The binder covers a patch of a redoxin family protein from Micromonospora where loops meet helices. Exposed isoleucine and aromatic side chains offer nonpolar surface, while charged and polar groups offer partners for salt bridges and hydrogen bonds.

Target sequence: MARQIPPIDVQRWVNSPPLTPDALHGRVVLVDIWEYTCINWIRTAPYVKAWHRDYTDLGLTVVGVHAPEFEFGRHAENIDRAIRDHGLTYPIALDNNFTFWRALGNDAWPAKYLFDADGRFVDRWVGEGDYERVESEIRRLLGDQGAGHAAAAGQPRGVGVRHDGGAQLRRHHAGDLPRRRPGGAGLVQRGR

Starting minibinder, 63 residues: MEETFKEIENYLKEAFNDEPYKLEREKSENSIKLIFAFDDLEVFVEIEKKGKDDLVFMKAEER

Modelled complex:
Amino acid sequence: MARQIPPIDVQRWVNSPPLTPDALHGRVVLVDIWEYTCINWIRTAPYVKAWHRDYTDLGLTVVGVHAPEFEFGRHAENIDRAIRDHGLTYPIALDNNFTFWRALGNDAWPAKYLFDADGRFVDRWVGEGDYERVESEIRRLLGDQGAGHAAAAGQPRGVGVRHDGGAQLRRHHAGDLPRRRPGGAGLVQRGR
Amino acid sequence: MEETFKEIENYLKEAFNDEPYKLEREKSENSIKLIFAFDDLEVFVEIEKKGKDDLVFMKAEER
């Protein structure tokens, strides 16, 4: 696994200009490795969207990195529509060549990688679930930066809990599905 | 389009660990529309033929 966030060297960005190391420096970075037909990612998306909404002004940068499972997922029109349909407003990189995927040493969808303000790897999570732990680590790192953390501590009720994904997702999913890792087996880079 | 449908269906079967589902399918000259109804999710898929490539749209809604 990468000790530092690798350059996100892709040909196409959506919702932002290319994010260089300078643009990311000083910010906590959550990388969301996703694929738009991945059911586990679809269940994860509400939480990632909420973290982007609630923590961007406090120093978090969410970056979605799309890597296709199927040949049709390499078609930018499909990804552009998926971005609109899911209401994704954070920066998205299209990693059709798996360059960033390999640089991270990633092997599954969905996967979240957290990097601190110096670009150092902190932790990763594969599959859906672990949302409270992910958010706790984000908040800890934002507090380590010292900026505004005390003020934000009083505001987080809307993060991941109030959105229709939080409690409702747990109830609708019968308490999350950690034993169902559909993308894992089918995500061996080329099997599909 | 039919090959793409089979790829998606096979993926969803694996994704839901062979959970039973109901499939509604509507095919036209250049498109296939699908609804996969699982216990907790409905998965909506549209496949459109565009030249050599299929355009594929997917979303899911909680039930």
């Amino acid at each position: 696994m990468a000790r530092q966030i690798p350059p996100i060297d892709v040909q196409r960005w959506v919702n932002s200009p290319p994010l260089t190391p300078d643009a990311l420096h000083g910010r906590v970075v959550l990388v969301d490795i996703w694929e738009y037909t991945c059911i586990n990612w679809i269940r994860t998306a509400p939480y990632v969207k909420a973290w982007h909404r609630d923590y961007t002004d406090l120093g978090l940068t969410v970056v979605g990195v799309h890597a296709p499972e199927f040949e049709f997922g390499r078609h930018a029109e499909n990804i552009d529509r998926a971005i609109r349909d899911h209401g994704l407003t954070y920066p998205i990189a299209l990693d059709n060549n798996f360059t960033f995927w390999r640089a991270l040493g990633n092997d599954a969808w969905p996967a979240k990688y957290l990097f601190d303000a110096d670009g150092r790897f902190v932790d990763r999570w594969v599959g859906e679930g672990d949302y409270e732990r992910v958010e706790s680590e984000i908040r800890r790192l934002l507090g380590d930066q010292g900026a505004g953390h005390a003020a934000a501590a009083g505001q987080p009720r809307g993060v991941g809990v109030r959105h229709d994904g939080g409690a409702q997702l747990r109830r609708h999913h019968a308490g999350d599905l950690p034993r169902r890792r559909p993308g894992g087996a089918g995500l061996v880079q080329r099997g599909r | 389009m039919e090959e793409t449908f089979k790829e998606i269906e096979n993926y969803l079967k694996e994704a839901f660990n062979d959970e039973p589902y109901k499939l509604e399918r509507e095919k036209s000259e250049n498109s296939i529309k699908l609804i996969f109804a699982f216990d907790d999710l409905e998965v909506f898929v549209e496949i459109e033929k565009k030249g050599k490539d299929d355009l594929v749209f997917m979303k899911a809604e909680e039930r």

All structures and binding outcomes here are computed, and none has been checked by experiment. Each mutant is made from the parent sequence, meaning the best design so far. Residues belong to the binder unless marked as the target's.

## L12G, F16R and D53N

Leu12 and Phe16 rest against target Ile39, and Asp53 against target His75. Suppose someone swaps in L12G, F16R and D53N. Is that an upgrade for binding?

Prediction: No, a downgrade. Asn53 keeps its contact and Arg16 hydrogen-bonds to the backbone of target Thr37, but positions 12 and 16 both leave target Ile39. Lost nonpolar packing probably hurts, and glycine may weaken the helix.

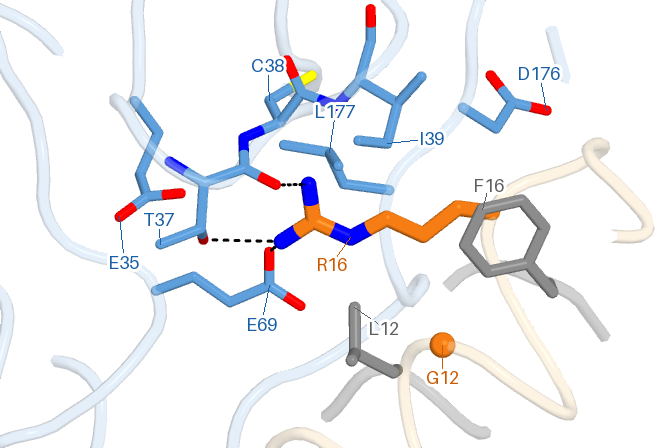
F16R and L12G near target Thr37 and Ile39, with old side chains gray, new ones orange and target residues blue. Here and below, any dashes link polar atoms that lie close in one sampled model; the discussion ignores those that don't recur across predictions.

## A15R and L41Q

Ala15 has no steady partner, and Leu41 grazes target Ile39 and Arg43. Do A15R and L41Q reduce binding?

Prediction: Yes, they reduce it. Arg15 hydrogen-bonds to target Asn40, and Gln41 to target Arg43. However, Arg15 also approaches target Arg179, where repulsion may outweigh those gains.

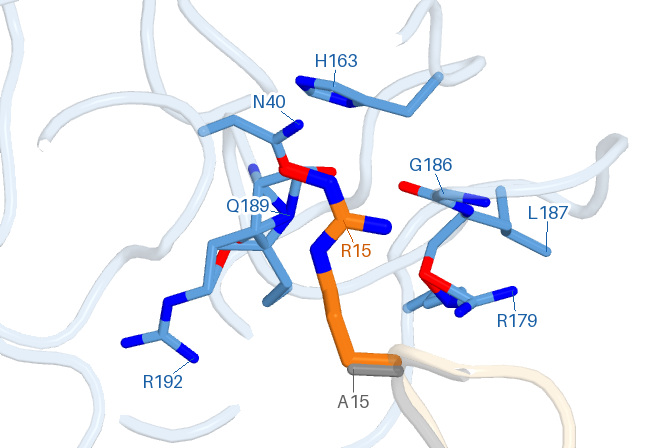
A15R near target Asn40 and Arg179.

## A15T and V56W

Ala15 sits free of the target, while Val56 touches target Phe72 and makes backbone hydrogen bonds to target Tyr36 and Asn78. I'm curious: do A15T and V56W leave the target more firmly bound?

Prediction: No, far less firmly. No reliable binding arrangement emerges. Tryptophan may be too bulky where the backbone approaches the target so closely.

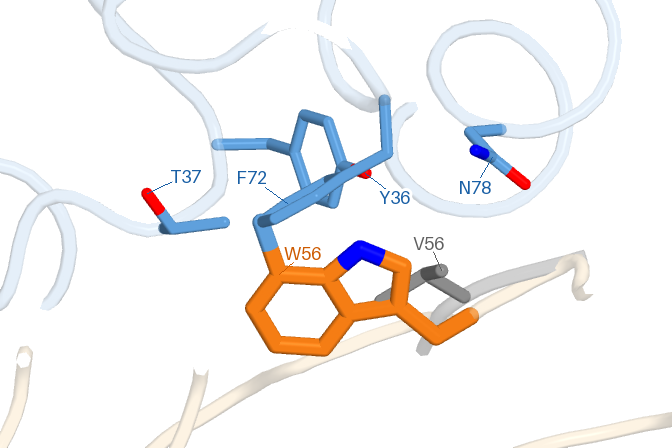
V56W with target Tyr36, Phe72 and Asn78.

## F16E, L41A and L55N

Phe16 covers target Ile39, Leu41 brushes target Ile39 and Arg43, and Leu55 meets target Glu77. Would swapping in F16E, L41A and L55N be an upgrade?

Prediction: No, a downgrade. Glu16 adds a salt bridge to target Arg43 and Asn55 a hydrogen bond to target His75, while Val56 loses its backbone bond to target Asn78. Thinner nonpolar cover around target Ile39 is a plausible cost.

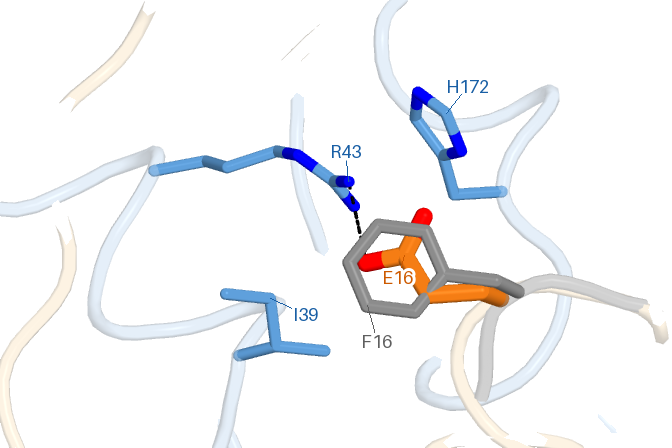
F16E beside target Ile39 and Arg43.

## K50Y and V56Q

Lys50 forms a salt bridge with target Glu77, and Val56 lies against target Phe72. Do K50Y and V56Q weaken binding?

Prediction: Yes, severely. The binder cannot be placed with confidence. Removing the charge or putting a polar group in valine's spot could each be responsible.

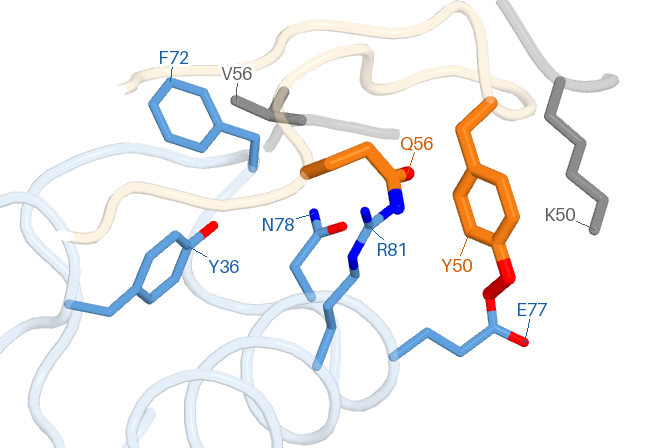
V56Q and K50Y with target Tyr36, Phe72 and Glu77.

## V56L and E62Q

Val56 contacts target Tyr36, Phe72 and Asn78, while Glu62 only skims target Asp164. Do V56L and E62Q give a firmer hold than the parent sequence has?

Prediction: No, a weaker one. Leu56 keeps the backbone bonds and adds packing against target Tyr36, and Gln62 has no lasting contact. The binder sits differently, suggesting that even leucine is awkward to accommodate.

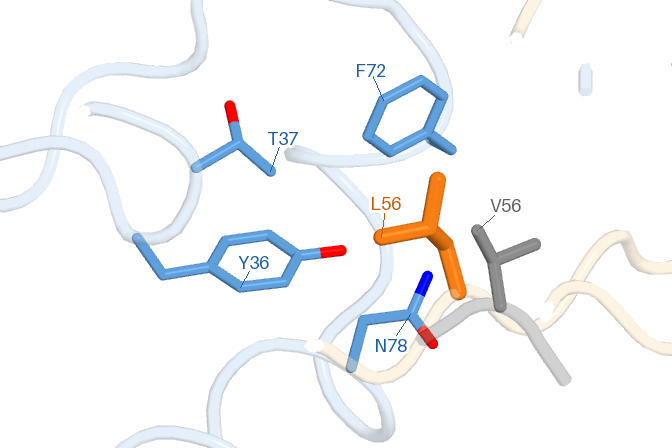
V56L among target Tyr36, Phe72 and Asn78.

## E7V and E62D

Glu7 leans on target Phe70, and Glu62 just reaches target Asp164. Suppose we make E7V and E62D. Is that an upgrade?

Prediction: Yes, an upgrade, and this mutant becomes the parent sequence. Val7 still meets target Phe70, while Asp62 has no steady partner. As the binder shifts, Ala15 reaches target Ile39 and Tyr11 moves its hydrogen bond to target Glu69. Valine likely suits an aromatic neighbor better than charged glutamate does, though neither edit is tested alone.

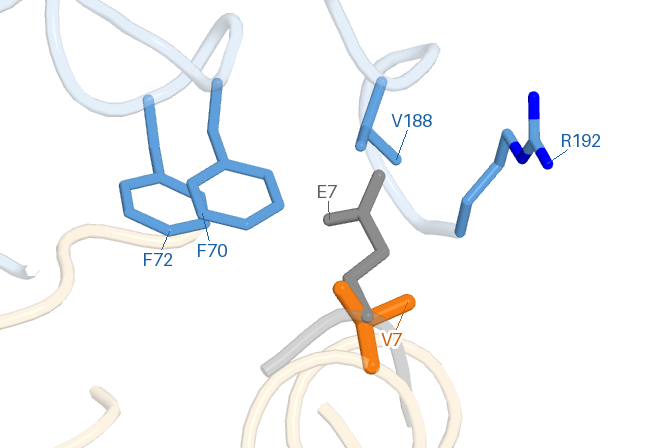
E7V beside target Phe70 and Phe72.

## V7T, Y11F and F16Y

Val7 touches target Phe70, Tyr11 hydrogen-bonds to target Glu69, and Phe16 covers target Ile39. Do V7T, Y11F and F16Y reduce binding?

Prediction: Yes, they do. All three positions keep their packing partners, and Tyr16 gains a hydrogen bond to target Arg43. The cost may lie in the bond Phe11 cannot make, or in threonine's polarity beside target Phe70.

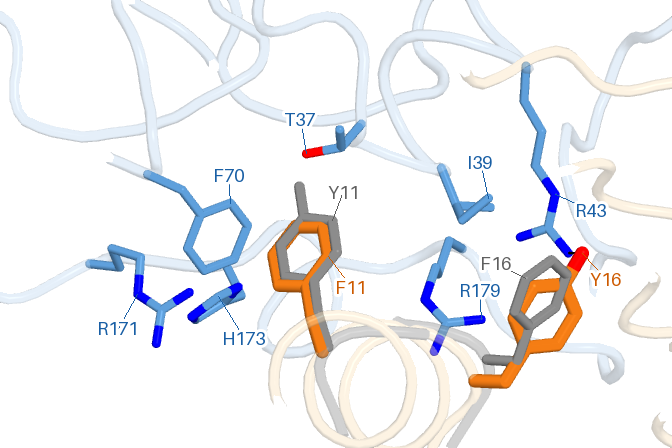
Y11F and F16Y with target Thr37, Ile39, Arg43 and Phe70.

## E3A and L55F

Glu3 makes no steady contact, and Leu55 now rests on target His75. I wonder whether E3A and L55F hold the target more firmly. Do they?

Prediction: No, much less firmly. Phe55 spreads across target His75, Glu77 and Asn78, while Tyr11 leaves target Glu69 and Ala15 leaves target Ile39. The large ring may push the binder out of position.

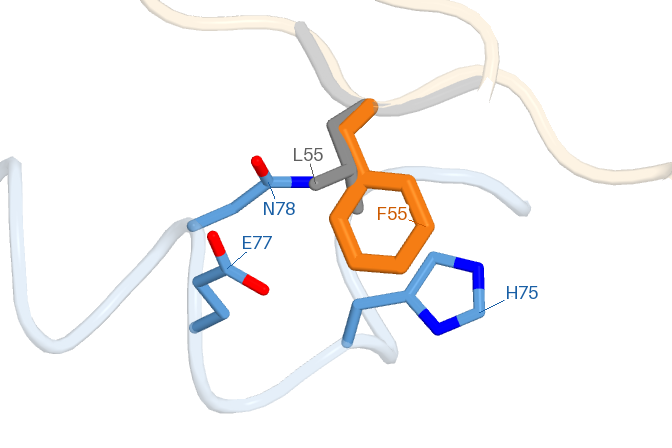
L55F with target His75, Glu77 and Asn78.

## A15Q and L41E

Ala15 sits against target Ile39, and Leu41 lightly touches target Ile39 and Arg43. Suppose A15Q and L41E go in. Is that an upgrade?

Prediction: No, a large downgrade. Glu41 gains a salt bridge to target Arg43, but Asp40 loses its own. Neither Gln15 nor Leu12 packs against target Ile39, so the mutant seems to sacrifice nonpolar contact merely to exchange bridges.

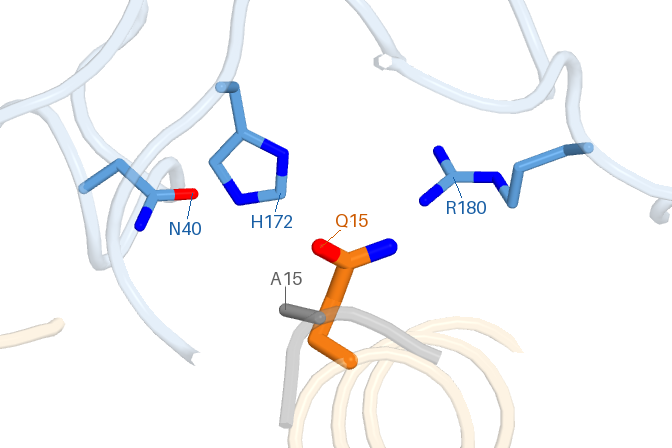
A15Q near target Asn40, His172 and Arg180.

## E3V, I8V and F57M

Glu3 lacks a partner, Ile8 meets target Phe72, and Phe57 spans target Glu77, Asn78 and Arg81. Do E3V, I8V and F57M reduce binding?

Prediction: Yes, sharply. Val8 keeps its contact, but Met57 retains only target Arg81, and Val7 slips off target Phe70. Losing the broad ring at position 57 probably contributes.

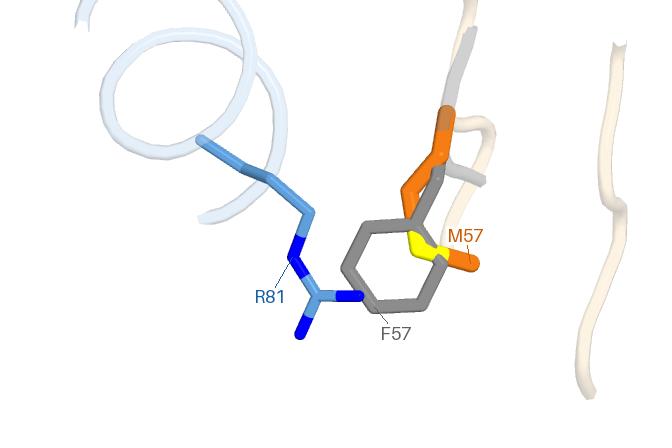
F57M beside target Arg81.

## F16Q, M58Q and K59E

Phe16 contacts target Ile39, Met58 target Tyr36 and Thr37, and Lys59 target Asp85. Is the target bound more firmly after F16Q, M58Q and K59E?

Prediction: No, far less firmly. No convincing complex forms. Two nonpolar side chains turn polar and a negative charge replaces a positive one near target Asp85, any of which could hurt.

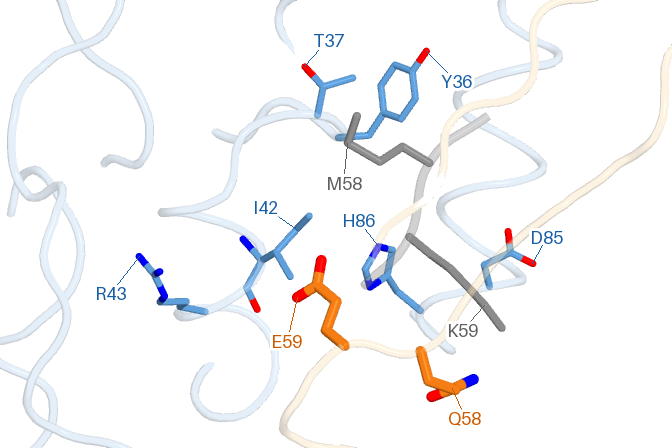
M58Q and K59E overlaid on the parent's placement, near target Tyr36, Thr37 and Asp85.

## E3L and E46W

Glu3 has no regular contact, whereas Glu46 forms a salt bridge with target Arg81. Would E3L and E46W make an upgrade?

Prediction: No, a steep downgrade. Neither new side chain settles on the target, making the lost salt bridge the likeliest explanation.

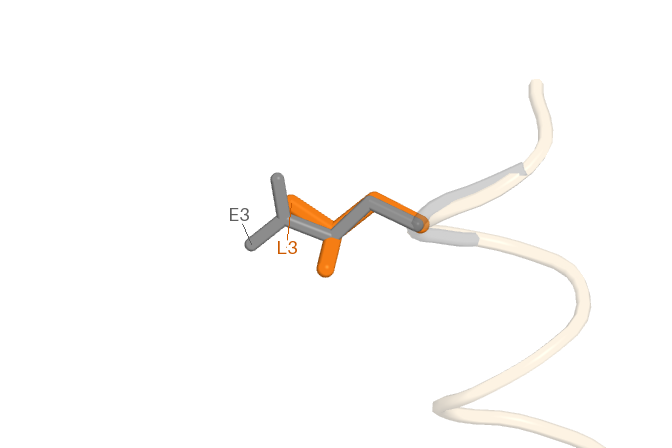
E3L, with no target residue near enough to draw.

## K59S and D62Q

Lys59 lies against target Asp85, and Asp62 has no steady partner. Do K59S and D62Q reduce binding?

Prediction: Yes, greatly. Neither replacement engages the target, and Asp53 and Leu55 lose their contacts with target His75. Lysine's reach and positive charge may matter near target Asp85.

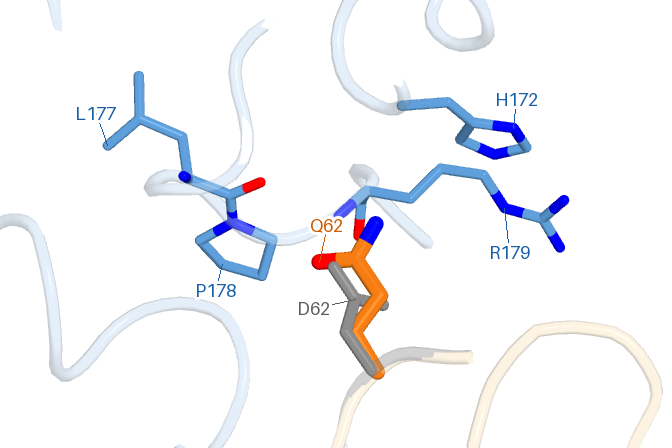
D62Q near target His172 and Arg179.

## D53A and F57L

Asp53 hydrogen-bonds to target His75, and Phe57 covers target Glu77, Asn78 and Arg81. I'm curious: do D53A and F57L tighten the hold?

Prediction: No, they loosen it. Ala53 touches target His75 without the hydrogen bond, and Leu57 reaches only target Arg81. Like methionine, leucine appears a poor substitute for the ring.

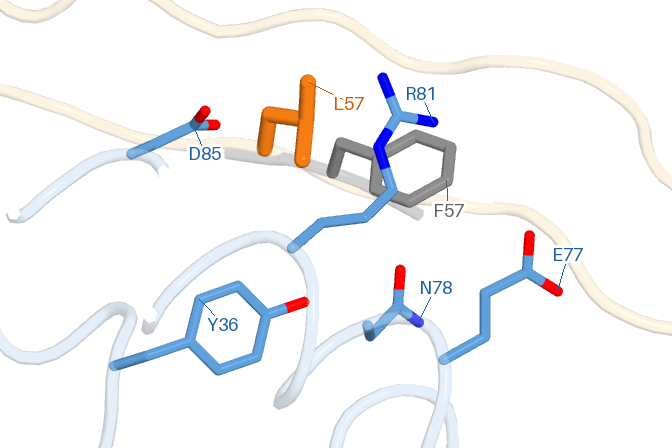
F57L with target Glu77, Asn78 and Arg81.

## V7F and F57L

Val7 meets target Phe70, and Phe57 lies along target Glu77, Asn78 and Arg81. Suppose someone tries V7F with F57L. Is that an upgrade?

Prediction: No, a major downgrade. The binder's placement is uncertain. The previous mutant also carries F57L and suffers less, hinting that phenylalanine crowds position 7.

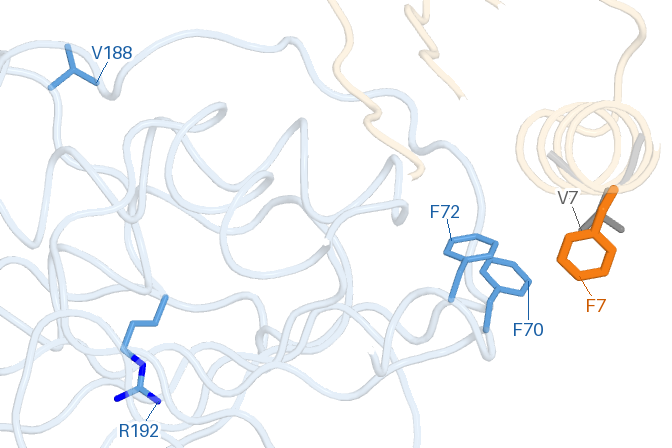
V7F with target Phe70 and Phe72.

## Y11H, L55N and F57Y

Tyr11 contacts target Thr37, Glu69 and Phe70. Leu55 touches target His75, and Phe57 spans target Glu77, Asn78 and Arg81. Do Y11H, L55N and F57Y reduce binding?

Prediction: No, they increase it greatly, and all three edits are kept. His11 hydrogen-bonds to the backbone and side chain of target Thr37, Asn55 to target His75 and Glu77, and Tyr57 to target Glu77. Adding these bonds while keeping rings at positions 11 and 57 probably helps. No single edit can take the credit, and L55N also appears in an earlier mutant that fares worse.

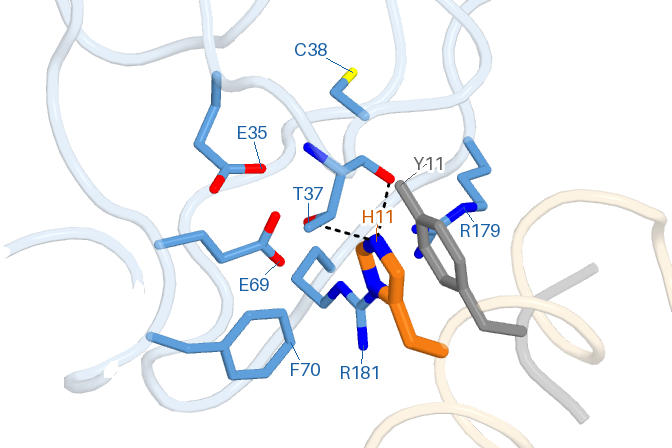
Y11H near target Thr37, Glu69 and Phe70.

## What this target wants

The best design carries E7V, Y11H, L55N, F57Y and E62D. It has a confidently modelled interface and is predicted to bind far better than the starting design.

Final sequence: MEETFKVIENHLKEAFNDEPYKLEREKSENSIKLIFAFDDLEVFVEIEKKGKDDNVYMKAEDR

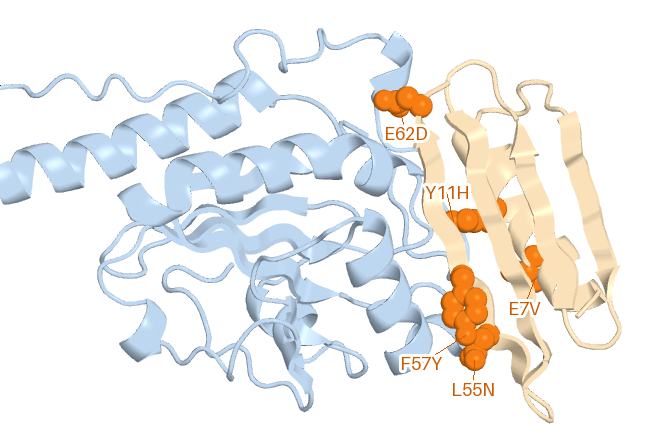
The final complex, with the target pale blue, the binder pale orange and the changed side chains as orange spheres.

Because every mutant combines edits, preferences at single positions are inferences. On the binder's first helix, the predictions favor nonpolar cover: Val7 and Ile8 against target Phe70 and Phe72, and Leu12, small Ala15 and Phe16 around target Ile39. Position 11 seems to suit a ring that can hydrogen-bond, as histidine does with target Thr37.

On the fourth strand, they favor compact Val56, whose backbone bonds to target Tyr36, flanked by polar Asn55 and aromatic Tyr57 reaching target Glu77. Met58 adds packing against target Tyr36 and Thr37. Opposite charges complete the interface: Asp40 with target Arg43, Glu46 with target Arg81, Lys50 with target Glu77 and Lys59 near target Asp85.

The predictions argue against extra bulk at positions 7, 55 and 56, removing the ring at 57, breaking those charge pairs, and trading the nonpolar cover on target Ile39 for new polar contacts.